Scientist: The target is a cold-shock DNA-binding protein family member from Nostocales, possibly a single domain.

Target sequence: MQTPLQVTFRNVQSSATVESKIREYVEKLNKLYNRITSCRVVVDLPHRNQNKGKLYHVQIDLTVPQGELVINRNPSQNQSHTNLYVALHDAFDIAKRQLISHLDMQRKV

Starting antibody Fv, each chain numbered sequentially: VH: EVQLQQSGTVLARPGTSVKMSCKASGYTSEDILIHWVKQRPGQGLEWIGSIFLNYGYSNYKQKFKGKAKLTAVTSASTAYMEVNSLTNEDSAVYYCTREDFLFGFAYWGQGTLVTVSA VL: DIQMTQTTSSLSASLGDRVTIGCRASQDITRLLNWYQQKPDGAVRLLIYYADKLESGVPSRFSGSGSGTHFSLTISNLEQEDIGTYFCHQDFTRSTTFGSGTKLEIK

Colleague: Every structure and binding outcome here is computed, and nothing has been measured.

Scientist: The first trial combines H:Y57H, H:F101Y and L:R94N, with H: and L: marking the binder's heavy and light chains. Is that favourable?

Colleague: It is predicted to be neutral, so the start remains the incumbent, our best design so far. Unprefixed residues are the target's. H:H57 gives up most of the tyrosine's contacts, H:Y101 shifts from L29 and F92 toward K21 and E24, and L:N94 trades a salt bridge with D90 for a hydrogen bond to R97. Their separate effects are unknown.

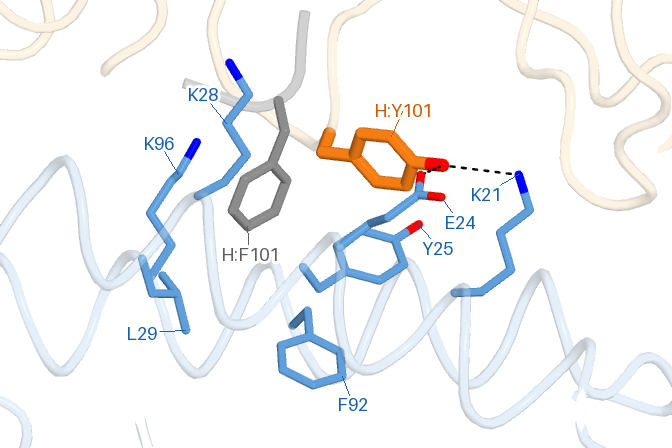
H:F101Y near target K21, Y25, K28 and F92, with the old side chain gray, the new one orange and target residues blue. In every panel, a dashed line is a polar contact in that particular model; the text counts only contacts that most of the models share.

Scientist: Rate H:E30Q in CDR-H1: helps, hurts or neutral?

Colleague: Neutral, by prediction. The glutamate has no stable target contact and the glutamine only grazes K21, so this charge seems dispensable here.

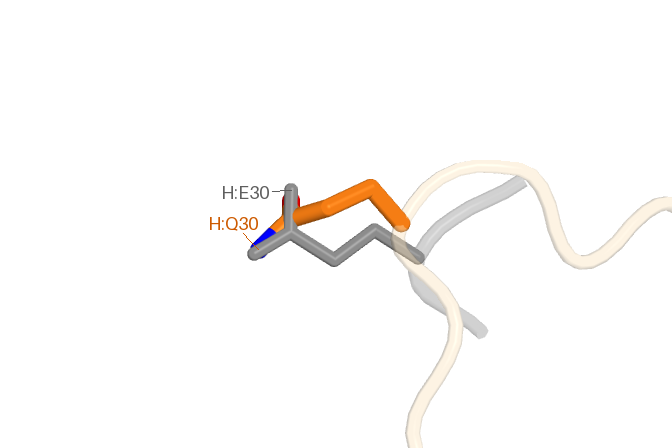
H:E30Q, with no target residue near enough to show.

Scientist: Is L:T30S in CDR-L1 predicted to strengthen or weaken binding?

Colleague: Neither. Threonine rests against I100, whereas serine, a methyl group smaller, hydrogen-bonds to D104. That may be an even trade.

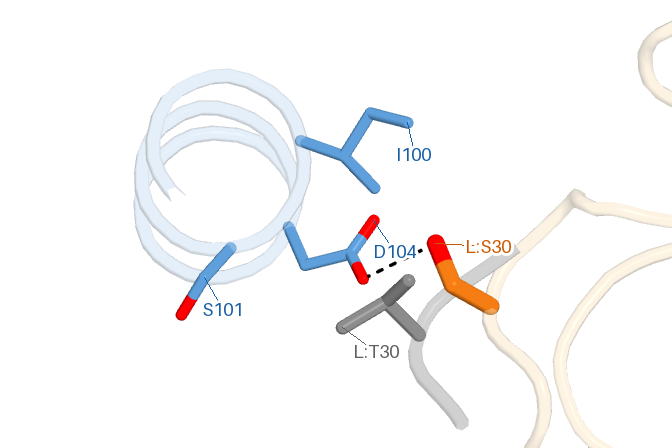
L:T30S beside target I100, S101 and D104.

Scientist: Could you say whether H:Y55L in CDR-H2 is favourable?

Colleague: No, it is predicted to be unfavourable. Tyrosine lies against N83, Y85 and V86, while leucine touches only S80, and H:D31 loses its hold on K21 and Y25. The broad ring probably helps seat the heavy chain.

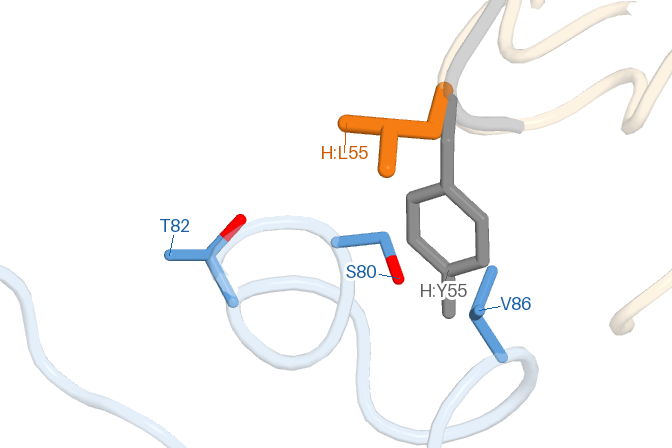
H:Y55L near target S80, T82 and V86, with the old binder overlaid on the new pose.

Scientist: How does H:Y57S rate, in the same loop?

Colleague: Neutral in the prediction. Tyrosine contacts S80, N83 and V86 and hydrogen-bonds to T82, while serine just brushes V86. Those contacts apparently add little.

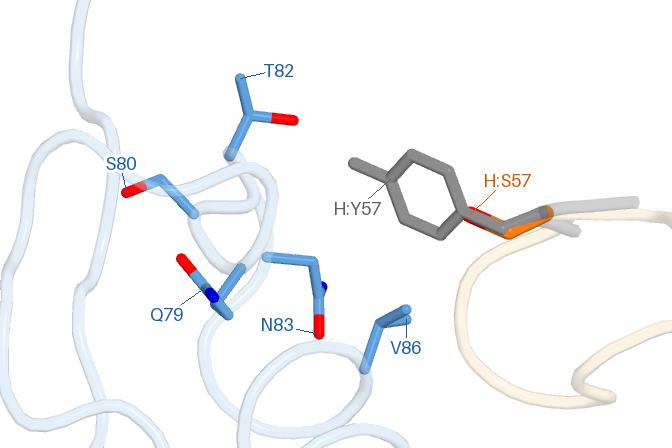
H:Y57S with target S80, T82, N83 and V86.

Scientist: Would H:D31V in CDR-H1 strengthen or weaken binding?

Colleague: Predicted binding stays about the same. The salt bridge to K21 and hydrogen bond to Y25 disappear, but valine nestles against K21, Y85 and H89, which may compensate.

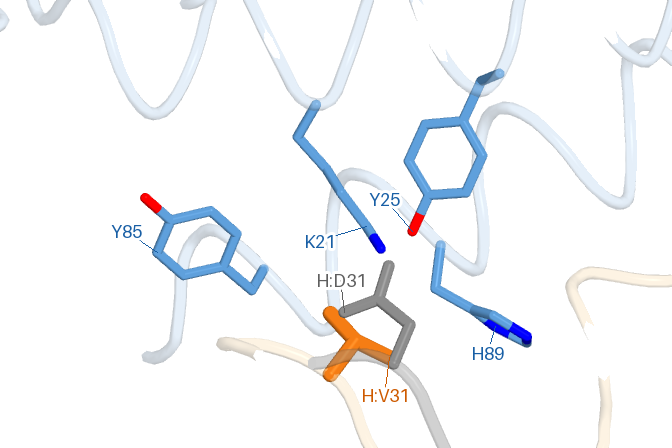
H:D31V among target K21, Y25, Y85 and H89.

Scientist: Is L:D28V in CDR-L1 a favourable replacement?

Colleague: It is predicted to be neither favourable nor harmful. Aspartate pairs with K108, and valine finds no lasting partner. Exposed salt bridges often contribute little because water competes for both charges, as may happen here.

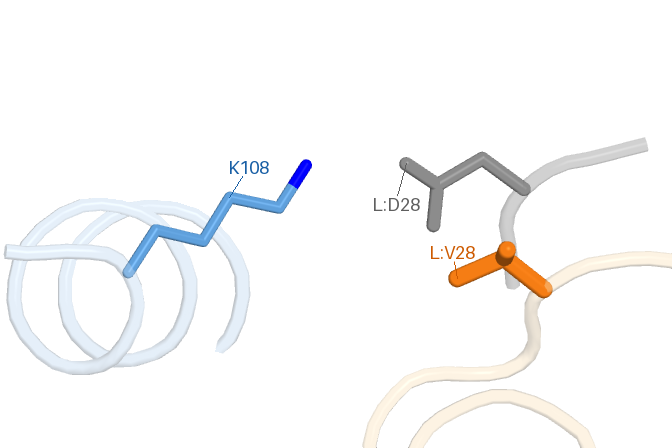
L:D28V near target K108.

Scientist: Rate H:Y57L.

Colleague: Neutral, as modelled. Leucine still reaches S80 and V86 but loses N83 and T82. Together with the serine result, this suggests a tolerant position.

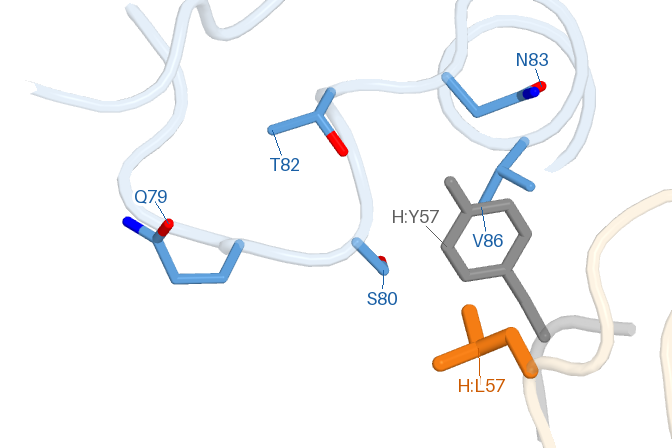
H:Y57L with target S80, T82, N83 and V86.

Scientist: Is the L:R31I variant, in CDR-L1, expected to bind more strongly or more weakly?

Colleague: It is predicted to bind more strongly and becomes the incumbent. Arginine sits against R107, putting two positive charges together, whereas isoleucine leans on I100. Replacing repulsion with hydrophobic contact plausibly explains the gain, despite H:D100 losing its salt bridge to K28.

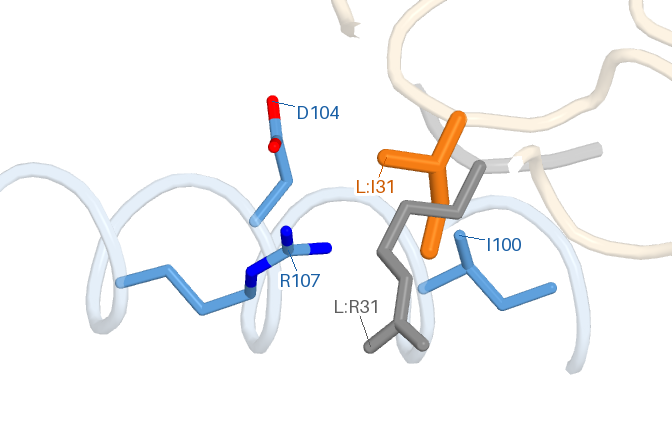
L:R31I beside target I100, D104 and R107.

Scientist: With that carried forward, is L:D91I in CDR-L3 favourable?

Colleague: Yes, it is predicted to be favourable, and it joins L:R31I in the incumbent. The backbone hydrogen bond to R97 survives, while the salt bridge to that residue goes. Perhaps aspartate is costly to shield from water here, but the contacts don't explain the gain.

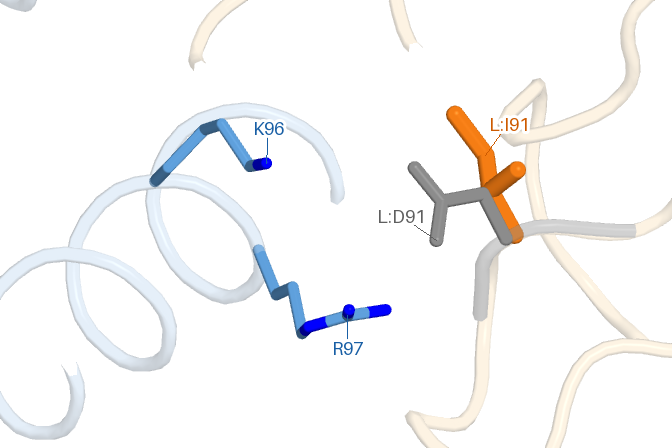
L:D91I near target K96 and R97.

Scientist: How would you rate L:Y50A, L:D52N and L:F92L together?

Colleague: They are predicted to hurt badly, so none is kept. In CDR-L2, alanine loses the tyrosine's contact with target L32 and I100, and asparagine loses the aspartate's salt bridge to R107. L:L92 retains the backbone hydrogen bond to R97. The CDR-L2 losses are the likely cause, but this trial can't single out one replacement.

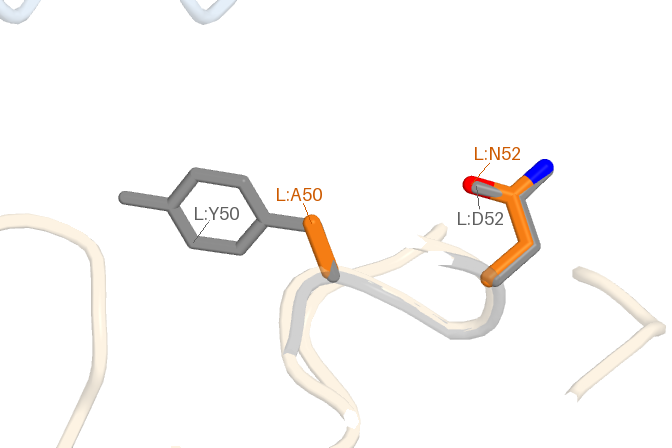
L:Y50A and L:D52N, with the old binder overlaid on the new pose and no target residue near enough to show.

Scientist: Does L:T30S strengthen or weaken binding in the current incumbent?

Colleague: Neither, according to the prediction, so it isn't adopted. Threonine now touches S101 and D104, and serine again hydrogen-bonds to D104. Either small hydroxyl side chain seems to fit.

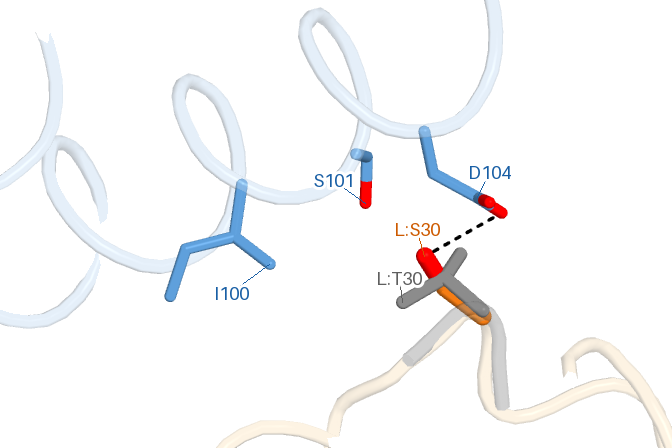
L:T30S with target I100, S101 and D104.

Scientist: Would H:L102F in CDR-H3 be favourable?

Colleague: No, it is predicted to be unfavourable. Leucine touches K28, and phenylalanine adds K31 and L32. However, neighbouring H:F101 loses Y25, F92 and D93 while picking up L29. The bulkier ring may dislodge its neighbour from a more valuable position.

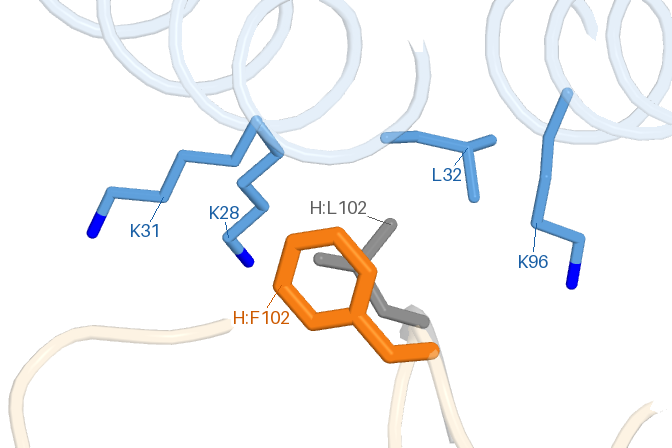
H:L102F beside target K28, K31, L32 and K96.

Scientist: Rate the combination of H:L33I, H:Y57H and L:T30S.

Colleague: It is predicted to help, and all three enter the incumbent. In CDR-H1, H:I33 sits against H89, which leucine only skims. H:H57 keeps just V86, and L:S30 touches S101 and hydrogen-bonds to D104. H:E99 also gains a hydrogen bond to H89. A better fit around H89 is plausible, but H:L33I is never tried alone, so the credit belongs to the set.

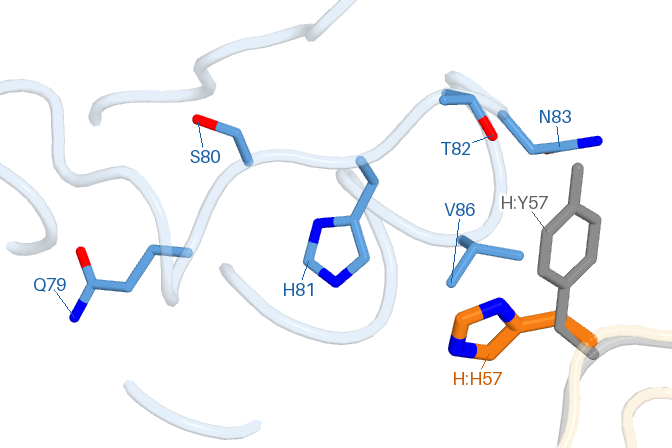
H:Y57H with target S80, T82, N83 and V86.

Scientist: Is H:F52L in CDR-H2 predicted to strengthen or weaken binding?

Colleague: To weaken it, so the incumbent stands. Both side chains touch V86 and H89, but with leucine, H:E99 and H:F101 lose their contacts with H89, and H:Y55 loses N83. The flat ring may organise this patch in a way leucine cannot.

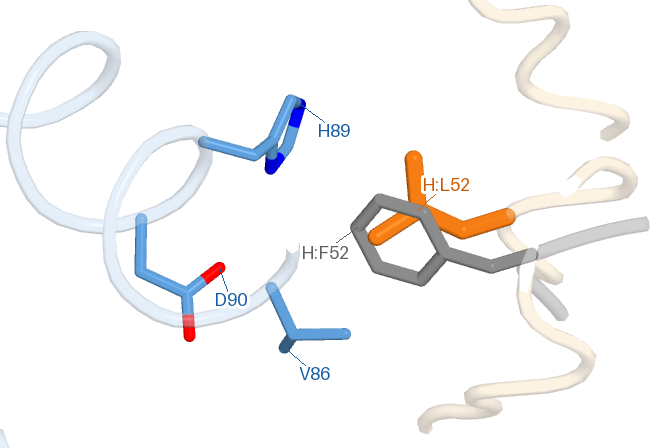
H:F52L next to target V86, H89 and D90.

Scientist: Which design is best overall?

Colleague: The one carrying H:L33I, H:Y57H, L:T30S, L:R31I and L:D91I. It is predicted to bind far better than the start, and its interface is modelled with confidence.

Its sequence is: VH: EVQLQQSGTVLARPGTSVKMSCKASGYTSEDIIIHWVKQRPGQGLEWIGSIFLNYGHSNYKQKFKGKAKLTAVTSASTAYMEVNSLTNEDSAVYYCTREDFLFGFAYWGQGTLVTVSA VL: DIQMTQTTSSLSASLGDRVTIGCRASQDISILLNWYQQKPDGAVRLLIYYADKLESGVPSRFSGSGSGTHFSLTISNLEQEDIGTYFCHQIFTRSTTFGSGTKLEIK

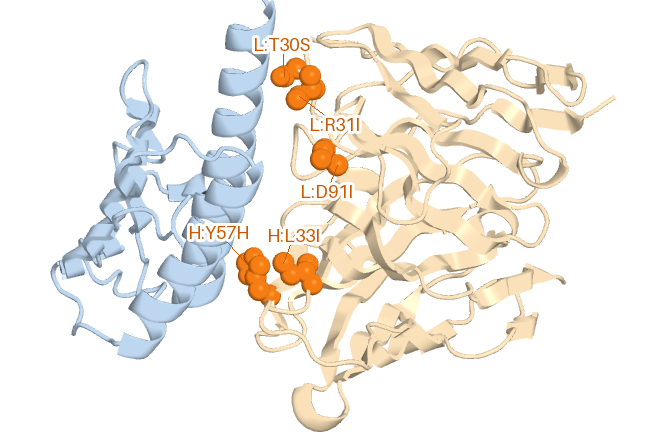
The whole final complex, with the target pale blue, the binder pale orange and side chains that differ from the start as orange spheres.

Scientist: So what does this target want from a binder?

Colleague: The predictions favour hydrophobic and aromatic cover for its mostly helical surface. On the heavy chain, that means rings at H:Y55 against N83, Y85 and V86, and at H:F52 against V86 and H89, with H:I33 alongside. H:F101 spans Y25, K28, H89, F92, D93 and K96, and its neighbour H:102 does better as leucine than phenylalanine.

On the light chain, they favour isoleucine at L:31, against I100, and at L:91. L:Y50, covering target L32 and I100, and L:D52, pairing with R107, look worth keeping, though they are only tested together with L:F92. L:30 accepts serine or threonine, H:57 tolerates varied side chains, and the salt bridges from H:D31 and L:D28 appear replaceable.

The predictions argue against a positive charge facing R107, leucine in place of the rings at H:52 or H:55, and extra bulk beside H:F101.